Scientist: Which surface does the binder cover? The target is an AraC family transcriptional regulator from Bacteroidales, possibly just one domain: MDLEHTICNVIKEKYEFPLMELKEKTGLNFHELFYLLGKLTADGKVTLSVRANAETDYAYQSRHEYLFHRFMDLTAKYLPQERNINFYASKLCITPKYLSYIVKQASGKTPTILIKEKVMDEIKYRLCHTQATIKEITYALNFPNPSFFGKYFKAETGISPAAYRTKYAKNPNQQSSATASVHKSYK

The starting design is a 64-residue minibinder: MKFRKSKYPMSIRFNEDKNVFEIRAGGEFGERYAKKFQGKAKLSPEEAFRLYSDLFYLSQYEYR

Here is the predicted structure of the unmutated complex.
């Protein structure tokens, strides 16, 4: 039994699942969930459904809505290489304090926390789901060197990037998750 | 004026007619973001990963 099969069975018990409920029922963390959905999308098994008559232009109702969407567009363009909130605030021609207010109101998180979470998910993706070396990840993500990258990652997760890869890329079930990775057979 | 929790979350369902799972965005922010990807022919696994991650954060709130 693989994780794809498990997800199919869970979804078919209900017509529609909030994504958080799927995450809870499968035991996946966010980077594992988004990795699986990404693979299934590339395989044509998952698609993005857009509601009819959704707003098709950027005629935003407020400056706060506009700035939040611009911030998200900027992060999509510059993460994971550009991680400093001052960069994003400067691109938006606002103060970092004002950016923090807008992003926190819109997402429940400060831009510093949101950026860190997205960068960590990207790092975990590369560690667990690609063959990229630690050195390759370091420089692809614009860290000055592997030691700096290692400290950055260890500060958030408690273990080195190499240890994280060894633990989670090969043996995801050791985390007591029933289904941790699409690439690993359930045993 | 301020942001408020979205009426409906980002979700997944099975479309029996097309034999495919469908991701639906949550809220006006999520739907506007999702619209930008309408009609794209292919996404790599990495591109789709980033799309769904961004969509999740955008789907939590809407502006009133």
């Amino acid at each position: 039994m693989d994780l794809e099969h498990t997800i199919c069975n869970v979804i078919k018990e209900k017509y529609e699942f909030p994504l958080m409920e799927l995450k809870e029922k499968t035991g996946l963390n966010f980077h594992e969930l988004f990795y699986l959905l990404g693979k299934l999308t590339a395989d044509g098994k998952v698609t993005l459904s857009v509601r009819a008559n959704a707003e098709t232009d950027y005629a935003y109702q407020s400056r706060h809505e506009y700035l939040f969407h611009r911030f998200m567009d900027l992060t999509a363009k510059y993460l994971p290489q550009e991680r400093n909130i001052n960069f994003y605030a400067s691109k938006l021609c606002i103060t970092p304090k004002y950016l923090s207010y807008i992003v926190k109101q819109a997402s429940g998180k400060t831009p510093t926390i949101l950026i860190k979470e997205k960068v960590m998910d990207e790092i975990k993706y590369r560690l667990c789901h690609t063959q990229a070396t630690i050195k390759e990840i370091t420089y692809a993500l614009n860290f000055p060197n592997p030691s700096f990258f290692g400290k950055y990652f260890k500060a958030e997760t408690g273990i080195s990037p190499a240890a994280y890869r060894t633990k989670y890329a090969k043996n995801p079930n050791q985390q007591s998750s029933a289904t941790a990775s699409v690439h690993k057979s359930y045993k | 004026m301020k942001f408020r929790k979205s009426k409906y979350p980002m979700s997944i369902r099975f479309n029996e007619d097309k034999n495919v799972f469908e991701i639906r965005a949550g809220g006006e922010f999520g739907e506007r973001y999702a619209k930008k990807f309408q009609g794209k022919a292919k996404l790599s696994p990495e591109e789709a990963f980033r799309l769904y991650s961004d969509l999740f954060y955008l789907s939590q709130y809407e502006y009133r």

Colleague: Binder strands pair with the target's backbone around F17 and T47, while binder helices cover the helical surfaces around target F34, M72 and Y125. All structures are computed, and every verdict on binding comes from a predicted interface score, not a measurement.

Scientist: Take replacements as the binder's and their partners as the target's. What about R24->D/Q60->A? Strand residue R24 forms a salt bridge with E16 but lies near R51; helical Q60 has no steady partner.

Colleague: The score is essentially unchanged, so the start remains the incumbent. D24 faces E16's like charge, perhaps trading one repulsion for another; A60 remains unengaged.

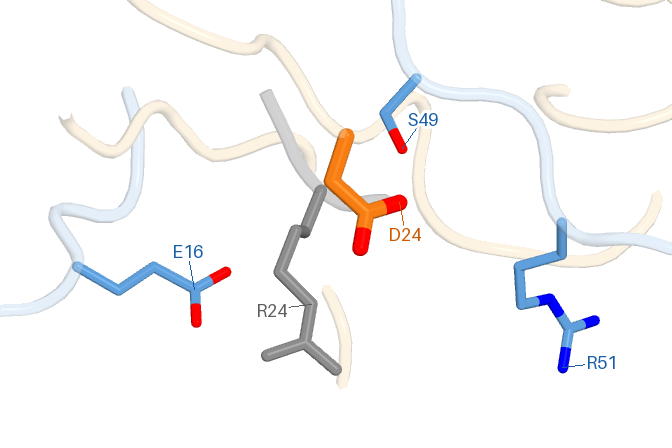
R24->D beside target E16, S49 and R51, with the old side chain gray, the new orange and target residues blue. Throughout, dashed lines are the polar contacts of just the one model drawn; the text goes by what most predictions agree on, which may be fewer bonds.

Scientist: And F14->Y/P45->E/F49->M? Strand residue F14 grazes I11 and Y15. In the second helix, P45 touches K39 and A42, and F49 touches H31, F34, Y35, D121 and Y125.

Colleague: Superior by the score, this candidate becomes the incumbent. Y14 reaches K12, E45 lies against K39, and M49 keeps F34, Y35 and Y125. Acid beside lysine may help, though no replacement is isolated.

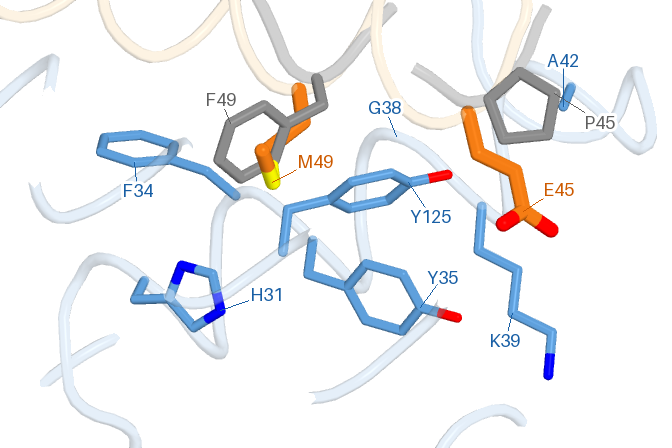
F49->M and P45->E near target F34, Y35, K39 and Y125.

Scientist: Y8->W/I12->Q? Loop residue Y8 rests on R51; I12 packs against I11 and L19 and pairs with F17's backbone.

Colleague: That is far inferior, and the binder shifts. W8 finds no steady partner, and Q12 only touches F17. A polar side chain probably suits this hydrophobic patch poorly.

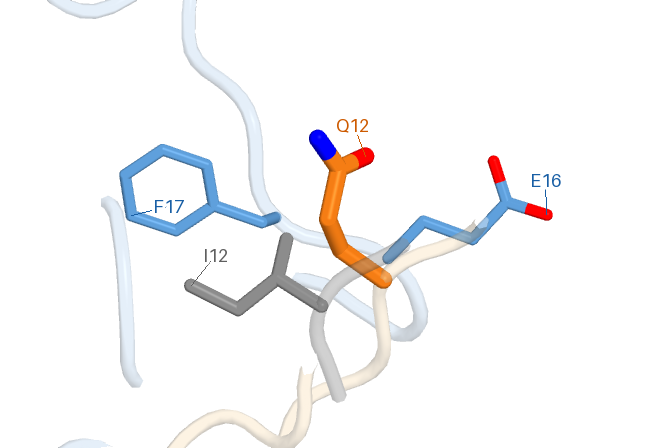
I12->Q near target E16 and F17, with the old binder overlaid on the new pose.

Scientist: S11->L/Y57->R? Strand residue S11 hydrogen-bonds to E16. Helical Y57 touches K109 and L114 and hydrogen-bonds to E117.

Colleague: By the score, it is inferior. L11 touches E16 and P18 without the hydrogen bond. R57 bonds to T75 but approaches K118, where repulsion may count against it.

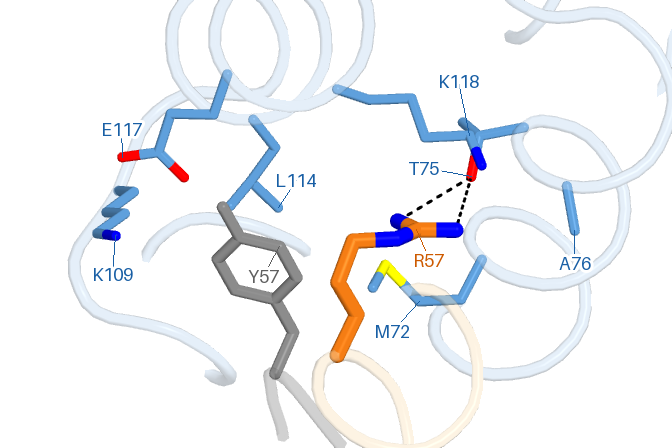
Y57->R among target T75, L114, E117 and K118.

Scientist: I23->L/F29->Y? Strand residue I23 contacts L37 and V46; F29, in the first helix, contacts E65, F68 and A106.

Colleague: They come out about level, and the incumbent stays. L23 turns to L19, keeping its backbone bonds to T47 and S49, and Y29 retains the same partners. Both probably preserve enough chemistry.

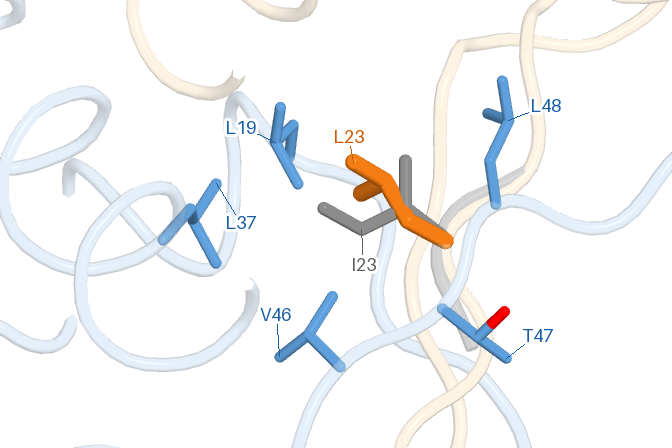
I23->L near target L19, L37 and V46.

Scientist: P9->L/E31->Y/R32->H? Loop residue P9 rests on P18, while helical E31 and R32 form salt bridges with R51 and E65, respectively.

Colleague: The score rates this inferior. Y31 spreads across V50 to N53, but L9 loses its partner and H32 merely brushes H69. The added packing may not repay those losses.

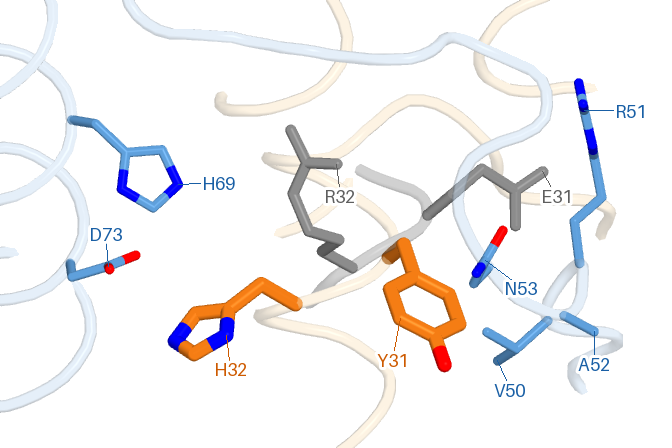
R32->H and E31->Y near target V50, R51 and H69, with the old binder overlaid on the new pose.

Scientist: M49->F/D54->L? M49 touches F34, Y35 and Y125; D54, on the same helix, touches M72 and forms a salt bridge with K118.

Colleague: No real difference, so neither is kept. F49 contacts H31, F34 and Y125, and L54 contacts A76 and K118. Packing may offset the missing salt bridge.

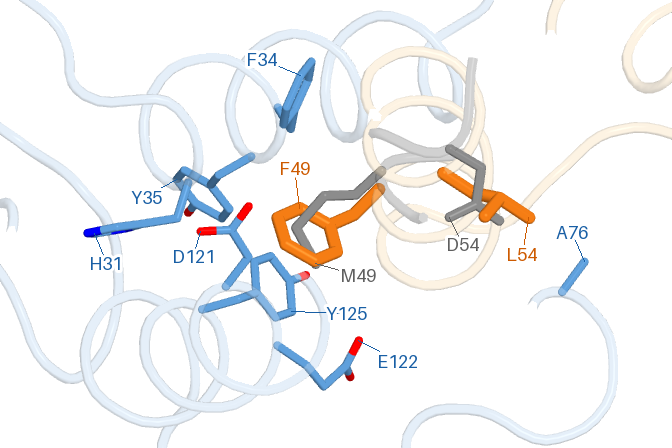
M49->F and D54->L near target F34, A76 and Y125.

Scientist: F3->L/Y52->F? Strand residue F3 lies against H64, Q105 and A106. Helical Y52 contacts F34 and L37 and hydrogen-bonds to T41.

Colleague: This candidate is inferior. L3 hardly reaches its patch, and F52 keeps L37 and T41 but lacks the bonding hydroxyl. Either loss could matter.

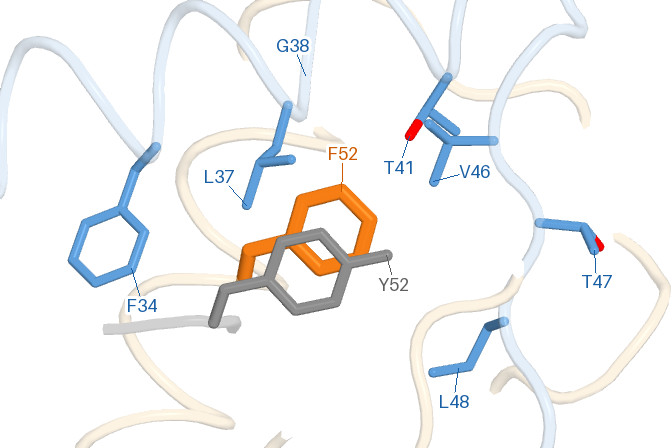
Y52->F beside target F34, L37 and T41.

Scientist: Y8->E/Y14->F/E45->P? Those currently touch R51, K12 and K39, respectively.

Colleague: It scores as far inferior. E8 only grazes P18 and R51, F14 loses K12, and P45 touches A42 instead of K39. Thinner contact at these sites may add up.

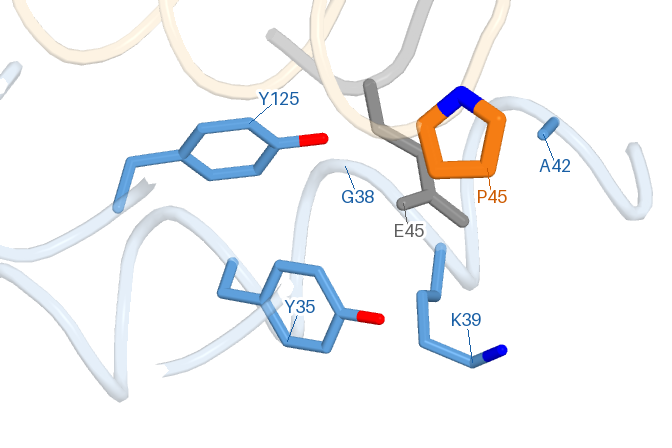
E45->P near target K39 and A42.

Scientist: F3->D/E22->N/K42->E? F3 covers its H64 patch, strand residue E22 touches S49, and loop residue K42 brushes A42.

Colleague: The result is inferior, with a shifted pose. N22 hydrogen-bonds to T47 and S49, but D3 and E42 have no steady partners. Losing the aromatic ring is a plausible cause.

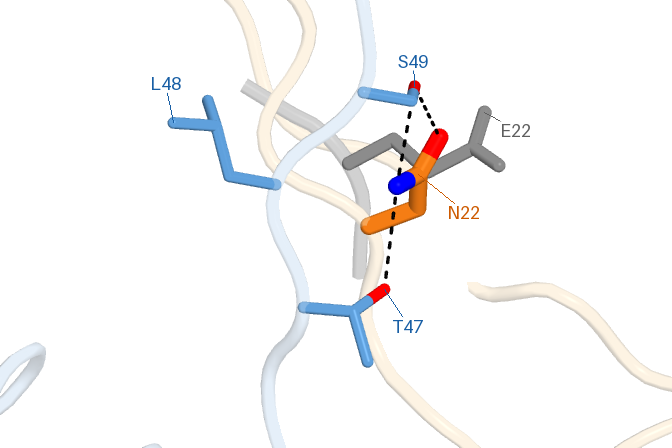
E22->N beside target T47, L48 and S49.

Scientist: P9->W/E31->F? P9 sits on P18, and E31 pairs with R51.

Colleague: Far inferior by the score, and the binder moves. W9 reaches R51, while F31 covers V50, R51, A52 and E55. Binder Y8 loses R51, suggesting that the bulky rings displace the loop.

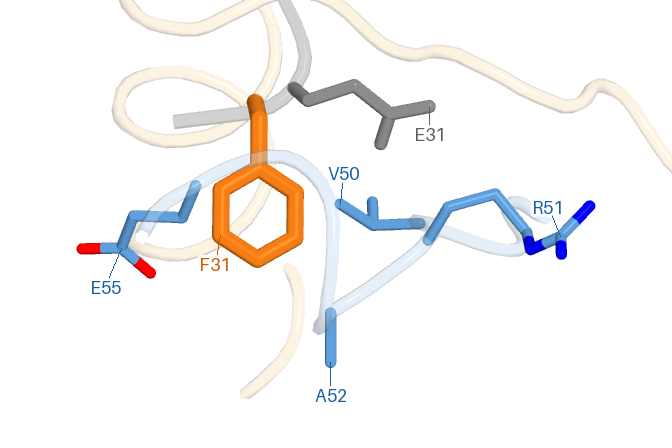
E31->F near target V50, R51, A52 and E55, with the old binder overlaid on the new pose.

Scientist: I23->L/Y57->L? I23 contacts L37 and V46; Y57 contacts K109, L114 and E117.

Colleague: This proves superior and becomes the incumbent. L23 again meets L19, while L57 settles against M72, S107 and L114. Compact hydrophobic packing at 57 may explain it, since the earlier candidate with L23 only tied, but neither replacement appears alone.

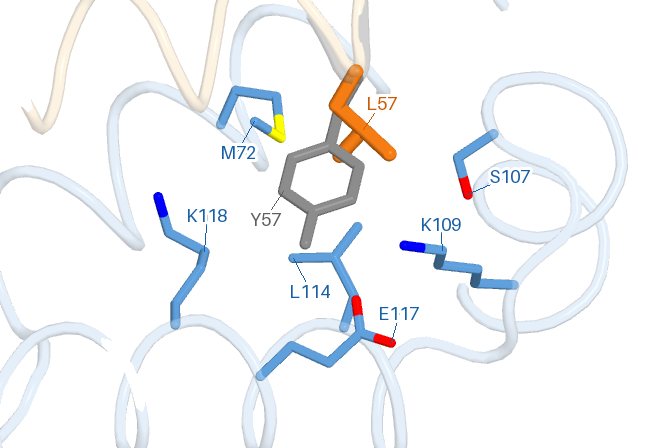
Y57->L among target M72, S107, K109 and L114.

Scientist: F29->S/E31->Q? F29 now contacts E65, F68 and H69. E31 has its salt bridge with R51 and bonds to that residue's backbone.

Colleague: The score ranks it superior, so both carry forward. S29 hydrogen-bonds to E65 and H69, which may suit those polar neighbors better than a ring. Q31 keeps the backbone bond and adds V50, so the salt bridge seems dispensable.

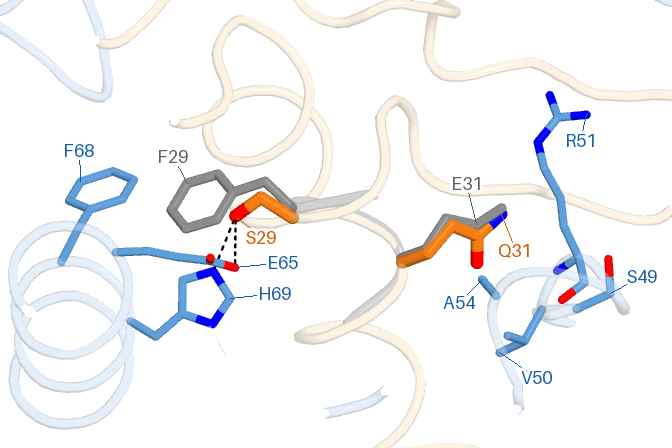
E31->Q and F29->S near target V50, R51, E65 and H69.

Scientist: F3->M/I12->A/E22->V? F3 contacts H64, Q105 and A106, I12 contacts I11 and L19, and E22 now just skims T47 and S49.

Colleague: This one is far inferior. M3 has no steady contact, A12 keeps only its backbone bond to F17, and V22 still skims. Lost hydrophobic packing is the likely cost.

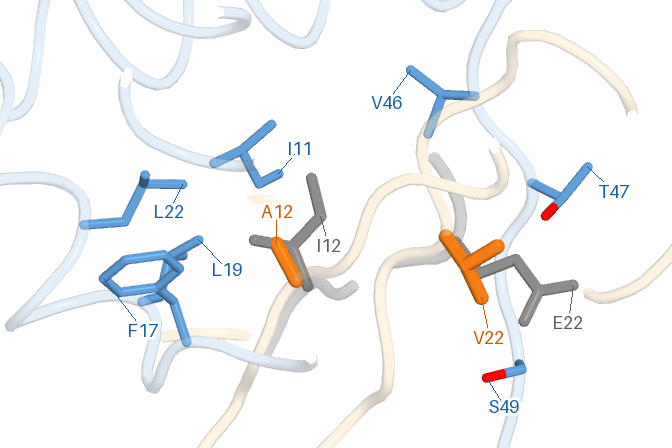
I12->A and E22->V near target I11, F17, L19 and T47.

Scientist: R32->H/E45->D? R32 pairs with E65. E45 now touches Y35, G38 and K39 and hydrogen-bonds to Y125.

Colleague: Against the incumbent, it is inferior. H32 gives up the salt bridge, and D45 keeps K39 and Y125 but loses Y35 and G38. Reach may matter at both positions.

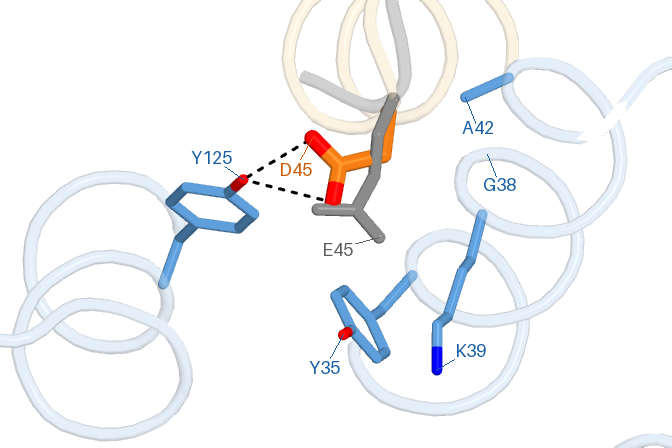
E45->D near target Y35, G38, K39 and Y125.

Scientist: P9->K/L57->Q? P9 touches P18, and L57 touches M72, S107, K109 and L114.

Colleague: The score puts it down as inferior. K9 scarcely contacts R51. Q57 hydrogen-bonds to K109 and S107's backbone but leaves M72 and L114, probably a poor exchange.

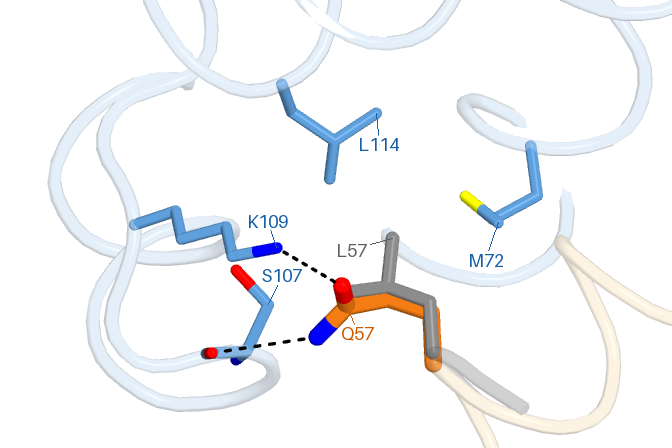
L57->Q among target M72, S107, K109 and L114.

Scientist: Y14->W/A48->L? Y14 rests on K12, and helical A48 on G38 and T41.

Colleague: It comes out inferior. W14 keeps K12 and L48 adds A42, but binder E45 loses Y35, G38 and Y125. The larger leucine may crowd that part of the interface.

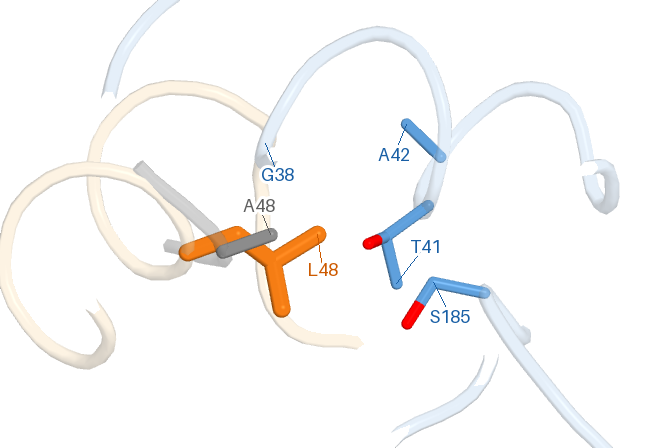
A48->L against target G38, T41 and A42.

Scientist: Which design is best overall?

Colleague: The incumbent, carrying F14->Y/I23->L/F29->S/E31->Q/P45->E/F49->M/Y57->L, is far superior to the start by the score and has a confidently predicted interface: MKFRKSKYPMSIRYNEDKNVFELRAGGESGQRYAKKFQGKAKLSEEEAMRLYSDLFLLSQYEYR

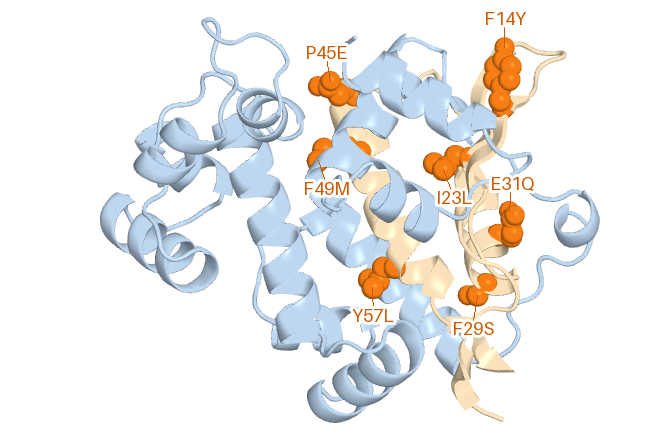
The final complex, with the target pale blue, the binder pale orange and side chains that differ from the start as orange spheres.

Scientist: What does this target want from a binder?

Colleague: Replacements came in groups, so individual preferences are inferences. The predictions favor backbone pairing through binder M10, I12, F21 and L23, with hydrophobic side chains against target I11 and L19. They favor binder F3 by target A106, and a second helix presenting M49, Y52 and F56 to target F34 and leucine at 57 to target M72 and L114.

On the polar side, they favor binder S29 and R32 toward target E65, Q31 toward R51, Y14 toward K12, and a full-length glutamate at 45 toward K39 and Y125. They argue against disturbing binder Y8 and P9, shrinking I12 or making it polar, and placing rings at 31, bulk at 48, or arginine or glutamine at 57.